User: The target is a YozE SAM-like domain-containing protein from Alphaproteobacteria: MKKDEAEEAVRFFCTKWAEERGLPHQPDDPSFSDFYSWLQKKSPGHLRFRTTTSVRDDVERWFISEFKQGWRY
The starting nanobody is: QVQLQESGGGLVQAGGSLRLSCAGSGRTDGIYRMAWFRQAPGKEREFVSSIRLDDGRTVYRDSVKGRFTIARDNAANAVYLQMNSLKPEDTAVYYCAAVRRGLRASYWGQGTQVTVSS

A model of the two together, with the target as the first chain:
Amino acid sequence: MKKDEAEEAVRFFCTKWAEERGLPHQPDDPSFSDFYSWLQKKSPGHLRFRTTTSVRDDVERWFISEFKQGWRY
Amino acid sequence: QVQLQESGGGLVQAGGSLRLSCAGSGRTDGIYRMAWFRQAPGKEREFVSSIRLDDGRTVYRDSVKGRFTIARDNAANAVYLQMNSLKPEDTAVYYCAAVRRGLRASYWGQGTQVTVSS
Repeated sequence: MKKDEAEEAVRFFCTKWAEERGLPHQPDDPSFSDFYSWLQKKSPGHLRFRTTTSVRDDVERWFISEFKQGWRY
Repeated sequence: QVQLQESGGGLVQAGGSLRLSCAGSGRTDGIYRMAWFRQAPGKEREFVSSIRLDDGRTVYRDSVKGRFTIARDNAANAVYLQMNSLKPEDTAVYYCAAVRRGLRASYWGQGTQVTVSS
């Protein structure tokens, strides 16, 4: 799939994962390793995209962005 | 709290069309992205399409591009998915999803069944 399609899906899955884990809306230190393992089991097809970096690094950047955007305005 | 309800699923012959609707109720202000996902039996839930409600930007899975159209309802708290030229491989439960700005809360519907017969 294309990288921008994967990004859209991954960002939705970040929030779904957090709710399945019972995490607060702004978790202090959400586990990327747990998320990545969960996503590999739940929906590995969304991890098949071409990138100039690595798939795991791109997904980690998106994960951090979803949980550490501290500005709510 | 936002509740999402999908509707418009059903049985249709290949080549046919369906329109799915996703109605949000409750506190819908601040929803800025909505999407459709689908899941066939024994398969992973997969992204179909998304729309950003602030600027109307859309993204489509390649396999549905040109056949499916996501759009928001003028009522502002709903989206629909127009599905044309349906194929048996489009058979799945279709889920609506939404994300609220600020709190990073997501909402998912219960799903609506789409079955495409040959």
Where do they meet?

Reply: Mainly along a target helix. Its Phe12 is surrounded by the nanobody's Arg33, Ala35, Phe37, Ala97, Val99 and Trp108, with the target's charged Glu8, Arg11, Lys16, Glu19 and Glu66 nearby. Numbering is sequential along each chain. All structures and binding effects here are computed rather than measured, and may be mistaken.

User: Each variant mutates the running best nanobody, and the contact partners I name are the target's. Ser50 in CDR2 hydrogen-bonds to Glu8. In CDR3, Gly102 grazes Arg72, while Ser106 packs on Thr15 and hydrogen-bonds to Glu19. Predict the consequence of S50D, G102W and S106I for engagement.

Reply: Probably weaker engagement, with no reliable pose. Asp50 may repel the target's Glu8, and isoleucine lacks serine's hydroxyl, but the effects can't be separated.

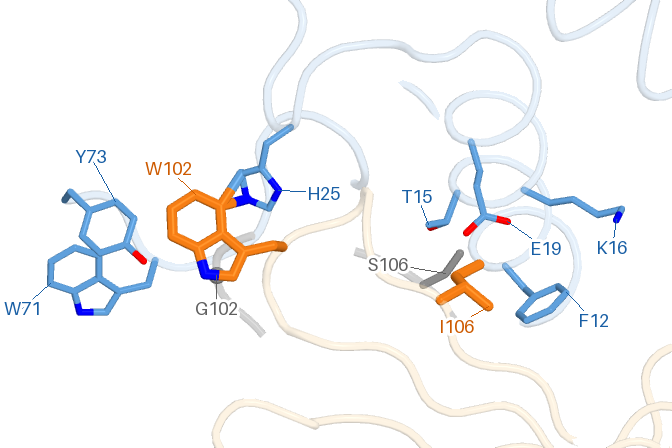
S106I and G102W near the target's Thr15, Glu19 and Trp71, with old side chains gray, new ones orange and target residues blue. These views use one predicted model apiece and draw its polar contacts as dashes; the description keeps to bonds found in a majority of the models.

User: How's binding affected by G102S and S106N at those same CDR3 positions?

Reply: It isn't, really, in the prediction. Ser102 brushes Gln69, and Asn106 only skims Glu19, suggesting that Ser106's contacts are dispensable here. The start remains the running best.

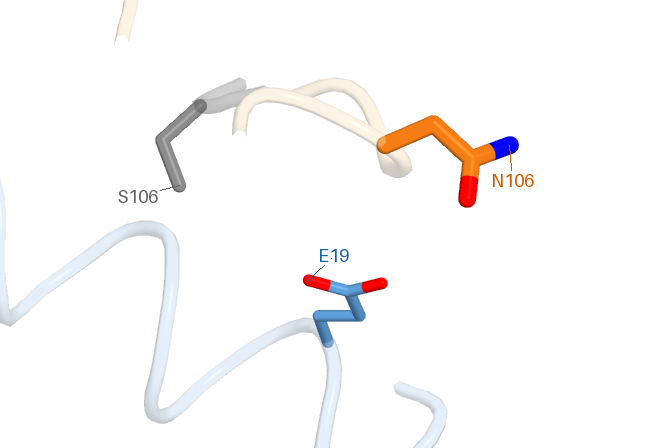
S106N beside the target's Glu19, with the old binder laid onto the new pose.

User: Arg33 in CDR1 packs on Arg11 and Phe12 and salt-bridges Glu66. What's the verdict on R33M with S50L and S106N?

Reply: Unfavorable: weaker predicted binding, and an uncertain placement. Asn106 is tolerated in the previous variant, so suspicion falls on losing the polar groups at 33 and 50, which face glutamates.

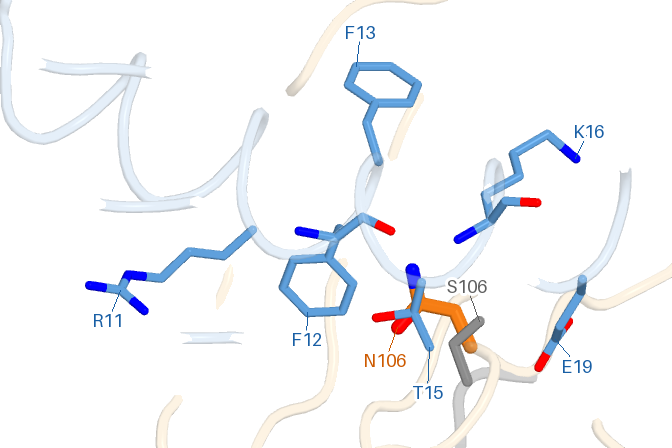
S106N near the target's Thr15, Lys16 and Glu19, with the variant laid onto the earlier pose.

User: Is binding preserved, improved or reduced following R33E alone?

Reply: Reduced, by prediction, and no dependable complex emerges. Reversing the charge likely turns attraction to the target's Glu66 into repulsion, outweighing any benefit near its Arg11.

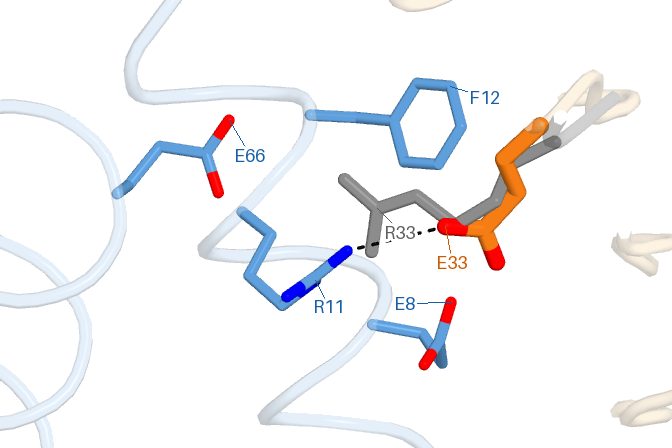
R33E among the target's Glu8, Arg11, Phe12 and Glu66.

User: Asp29 and Gly30 in CDR1 make no lasting target contact. Which way does affinity move with D29S and G30S?

Reply: Nowhere; predicted affinity stays about level. Neither serine engages the target, which probably explains it. Neither is kept.

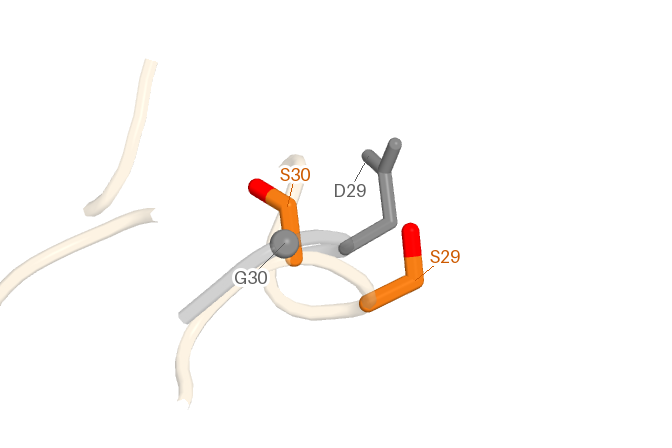
D29S and G30S, with no target residue close enough to draw.

User: Arg104 in CDR3 lightly touches Thr15, Glu66 and Gln69. What's your best estimate for R104G with R33D and S50P, at the Glu66 and Glu8 contacts?

Reply: Binding weakens, by this estimate, and the pose is unresolved. An acid at 33 may again repel the target's glutamates, while proline could distort the nanobody's strand.

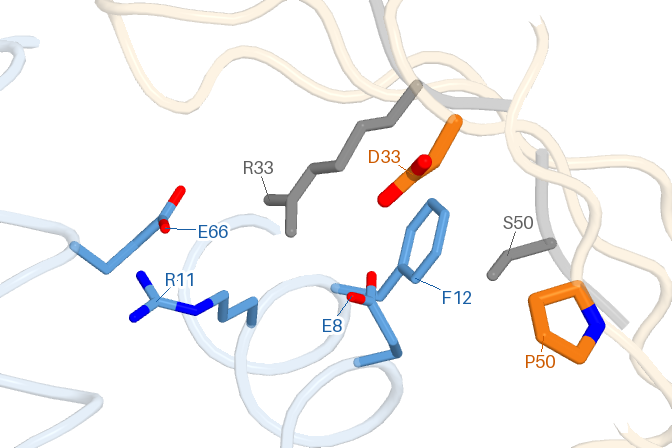
R33D and S50P near the target's Glu8, Arg11, Phe12 and Glu66.

User: Ala105 in CDR3 grazes Thr15 and His25. Predict the consequence of A105S with G102R and S106D, by Arg72 and Glu19.

Reply: Probably weaker engagement. Without a trustworthy pose, no contact explains it or singles out a mutation.

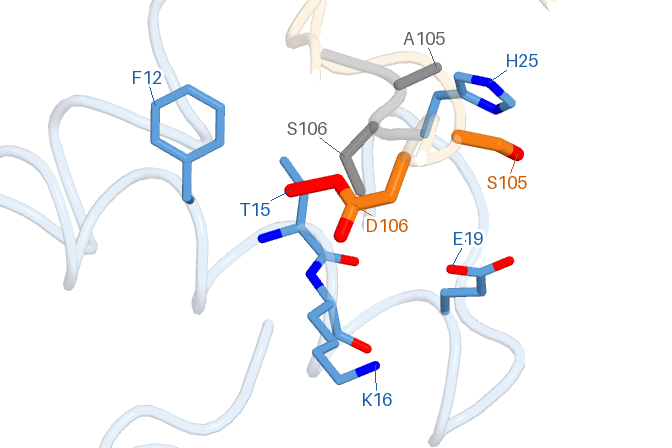
S106D and A105S near the target's Thr15, Lys16, Glu19 and His25.

User: Ala35 in CDR1 rests on Phe12, and Gly102 still just reaches Arg72. How's binding affected by A35T and G102L?

Reply: Negatively, the prediction says, with no convincing arrangement. Threonine may crowd the target's Phe12, or leucine may hinder a loop shape that glycine allows.

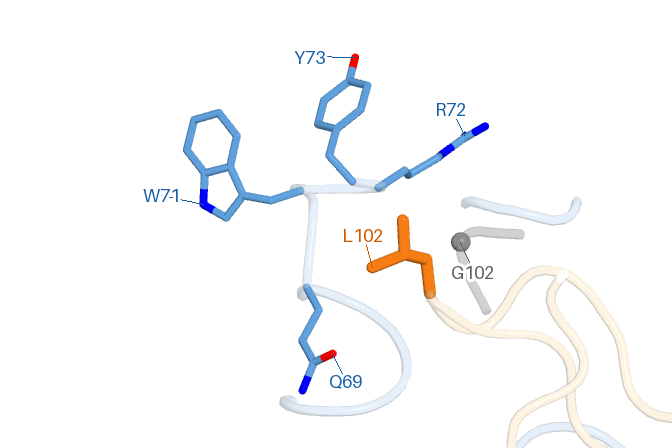
G102L near the target's Gln69, Trp71 and Arg72, with the variant laid onto the earlier pose.

User: In CDR3, Val99 packs on Phe12 and Leu103 brushes His25. What's the verdict on V99I and L103T?

Reply: Favorable: much stronger predicted binding, making this the running best. Ile99 packs on both Arg11 and Phe12, while Thr103 still only brushes His25. The nanobody's Tyr32 gains a hydrogen bond to Glu66, though its framework loses some contact with Ser43 and Pro44. Isoleucine's extra carbon plausibly fills space against the helix, but neither mutation is tested alone.

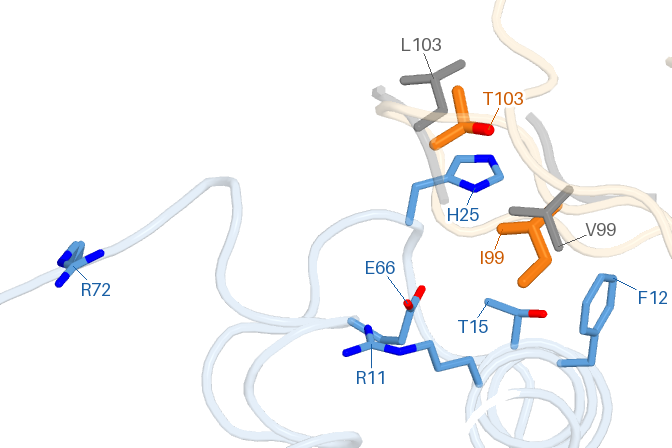
V99I and L103T near the target's Arg11, Phe12, Thr15 and His25.

User: Now Arg33 salt-bridges Glu8 and Glu66, Thr103 skims His25, and Ser106 hydrogen-bonds to Thr15, Lys16 and Glu19. Is binding preserved, improved or reduced following R33P, T103I and S106T?

Reply: Sharply reduced in the prediction, with no credible pose. Proline can form neither salt bridge, a likely cost, though the other mutations may contribute.

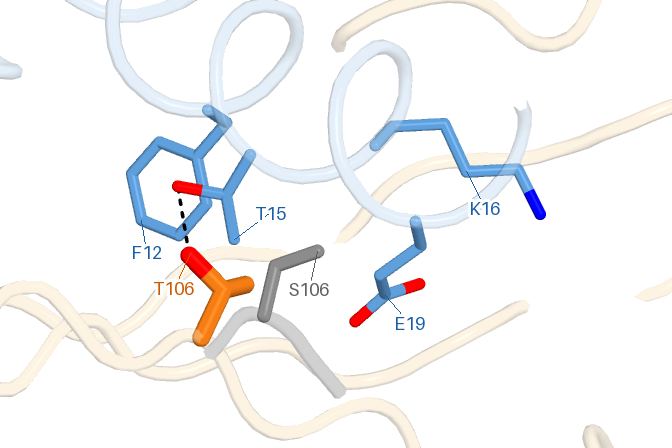
S106T beside the target's Phe12, Thr15, Lys16 and Glu19.

User: Arg104 now packs on His25, Glu66 and Phe67 and hydrogen-bonds to Glu66's backbone. Which way does affinity move with R104I, T103L and S106D?

Reply: Upward, as modelled, and all three join the running best. Leu103 packs on His25 and Gln26. Ile104 packs on Thr15 and Phe67, its backbone hydrogen-bonding to His25. Asp106 salt-bridges Lys16 and packs on Glu19. Gly102 gains a backbone hydrogen bond to Gln26, while the nanobody's Asp62 loses a salt bridge to Lys2. CDR3 seems to settle against the target's loop. Asp106 also appears in an earlier, poorer variant, so its surroundings probably matter.

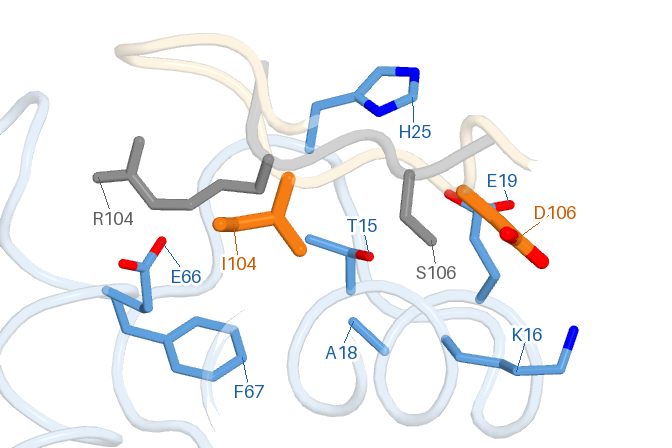
R104I and S106D near the target's Thr15, Lys16, Glu19, His25 and Phe67.

User: Ser50 bonds to and packs on Glu8, Gly102 bonds to Gln26, and Asp106 pairs with Lys16. Does your best estimate have S50Y, G102Y and D106E strengthening, weakening or preserving binding?

Reply: Weakening it greatly, by this estimate, and the complex becomes uncertain. Glutamate keeps the charge, but its length or either bulky tyrosine could spoil the fit.

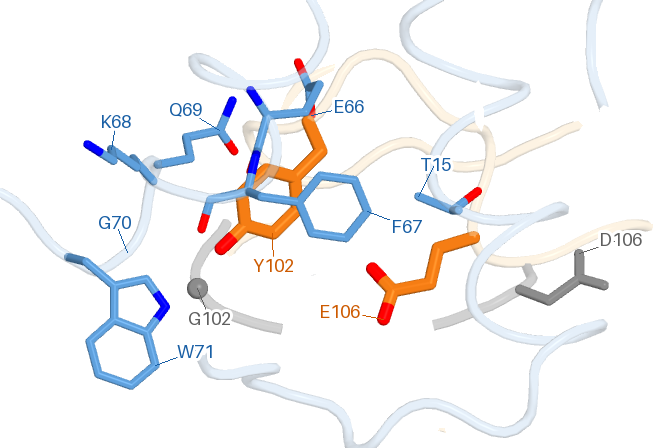
G102Y and D106E near the target's Thr15, Phe67, Gln69 and Trp71, with the variant laid onto the earlier pose.

User: Ile104 lies against Thr15 and Phe67, with backbone bonds to His25. Predict the consequence of I104T.

Reply: Probably weaker engagement. Thr104 packs on His25 and Trp71 instead, and both its His25 hydrogen bonds and Gly102's bond to Gln26 disappear. A smaller, more polar side chain apparently anchors the loop less well.

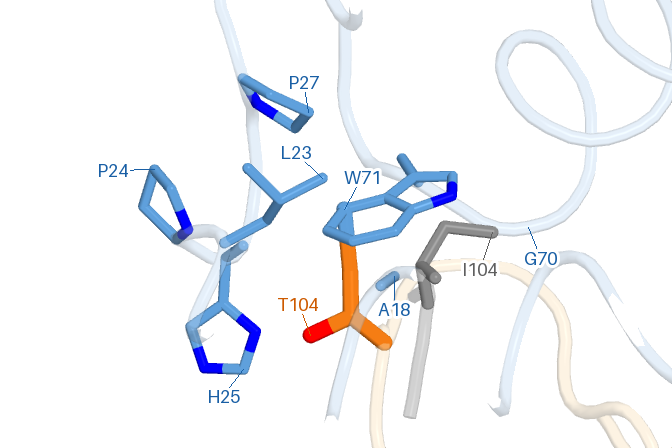
I104T near the target's His25, Pro27 and Trp71.

User: Leu103 packs on His25 and Gln26. How's binding affected by L103F?

Reply: Positively, by prediction, so Phe103 enters the running best. It packs on His25 without Gln26, and Ile104 now packs on His25 too. A flat aromatic ring may suit histidine's ring better than leucine does.

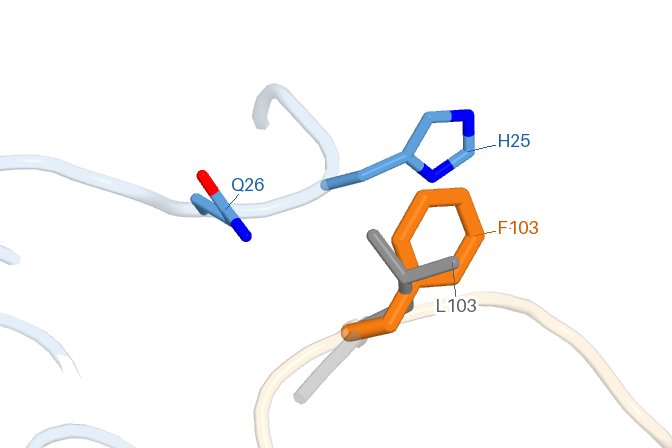
L103F beside the target's His25 and Gln26.

User: Met34 in CDR1 grazes Phe12, Ala97 in CDR3 packs on it, and Ile99 covers Arg11, Phe12 and Thr15. What's the verdict on M34E, A97Q and I99W?

Reply: Unfavorable: far weaker predicted binding, without a settled pose. Glutamine and tryptophan may overfill the pocket for the target's Phe12, and a charge at the usually buried position 34 could destabilize the nanobody.

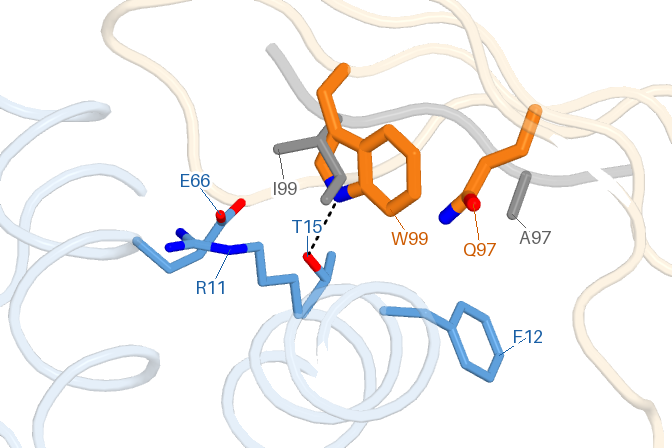
I99W and A97Q near the target's Arg11, Phe12, Thr15 and Glu66.

User: Ala98 in CDR3 scarcely meets Phe12, and Gly102's backbone bonds to Gln26. Is binding preserved, improved or reduced following A98F and G102P?

Reply: Reduced, as computed. Phe98 adds no real contact, Pro102 merely brushes Gln26, and Ile104 loses its His25 hydrogen bonds and its packing on Pro27. Proline's rigidity and missing backbone NH may dislodge the loop, though Phe98 could share the blame.

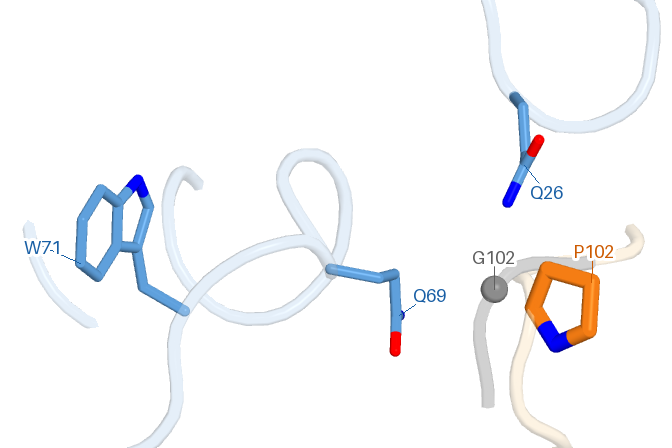
G102P near the target's Gln26, Gln69 and Trp71.

User: Ala105 only lightly touches Thr15 and His25. Which way does affinity move with A105L?

Reply: Downward, in the prediction. Leu105 packs on His25, but neighboring Ile104 loses a hydrogen bond to His25 and its contact with Pro27. The added bulk seems to displace more useful interactions.

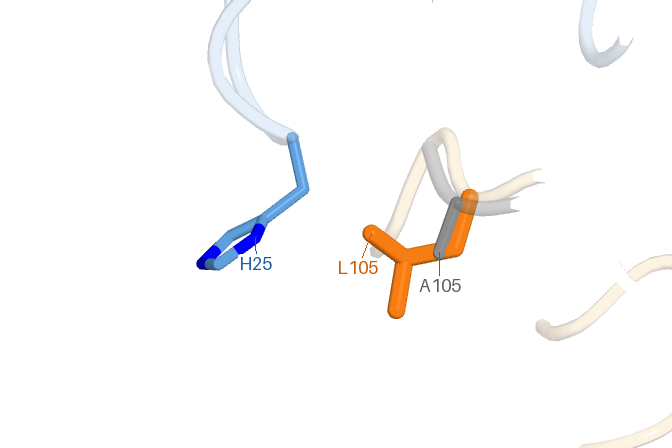
A105L beside the target's His25.

User: Ala35 sits on Phe12, and Ser50 bonds to Glu8. What's your best estimate for A35T with S50Q?

Reply: Binding weakens substantially, by this estimate, with no reliable placement. Both mutations enlarge small residues facing the target's helix, so crowding is plausible at either.

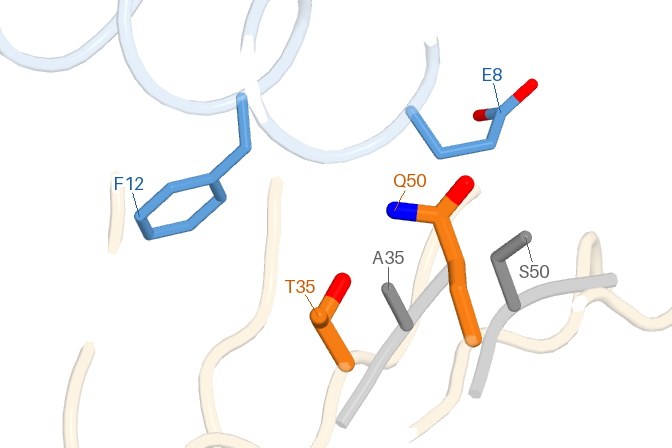
S50Q and A35T beside the target's Glu8 and Phe12.

User: Asp106 salt-bridges Lys16 and packs on Glu19. Predict the consequence of D106T.

Reply: Probably much weaker engagement. Thr106 hydrogen-bonds to Thr15 and packs on Thr15 and Glu19, and the nanobody's Tyr32 gains a bond to Gln69, but the Lys16 salt bridge is gone. That charge pair appears important in this version of CDR3, though threonine's branching may also hurt.

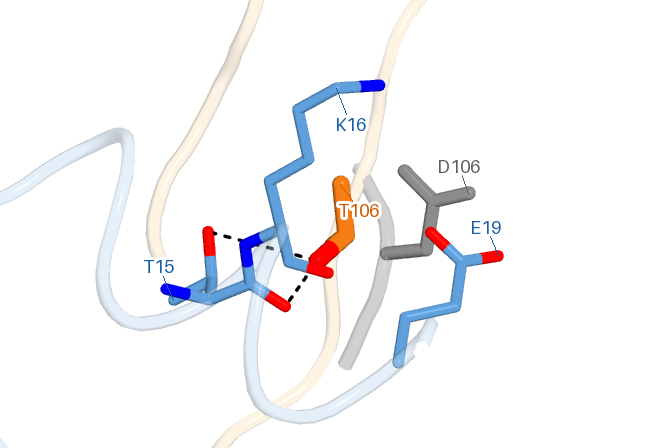
D106T beside the target's Thr15, Lys16 and Glu19.

User: Which design comes out best overall?

Reply: The one carrying V99I, L103F, R104I and S106D: QVQLQESGGGLVQAGGSLRLSCAGSGRTDGIYRMAWFRQAPGKEREFVSSIRLDDGRTVYRDSVKGRFTIARDNAANAVYLQMNSLKPEDTAVYYCAAIRRGFIADYWGQGTQVTVSS
It is predicted to bind far better than the start, with a confidently modelled interface.

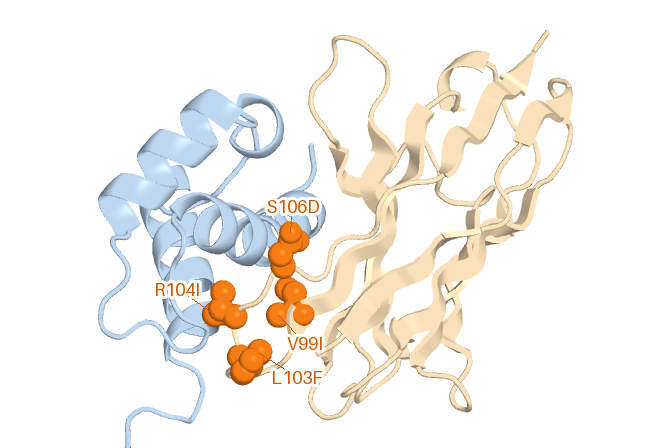
The whole final complex, target pale blue and binder pale orange, with side chains that differ from the start as orange spheres.

User: What does this target want from a binder?

Reply: The predictions favor a snug hydrophobic pocket for its Phe12, lined by the nanobody's Ala35, Phe37, Ala97, Ile99 and Trp108. Around that pocket, they favor Arg33 pairing with the target's Glu8 and Glu66, and a small Ser50 bonding to Glu8. Against the target's His25 to Pro27 loop, they favor flexible Gly102, aromatic Phe103, hydrophobic Ile104 and small Ala105, followed by Asp106 to meet the target's Lys16.

Single mutations argue against glutamate at 33, threonine at 104 or 106, and leucine at 105. Larger residues at 35, 50, 97 and 102, tryptophan at 99 and proline at 102 also look risky, though that evidence comes only from combined mutations.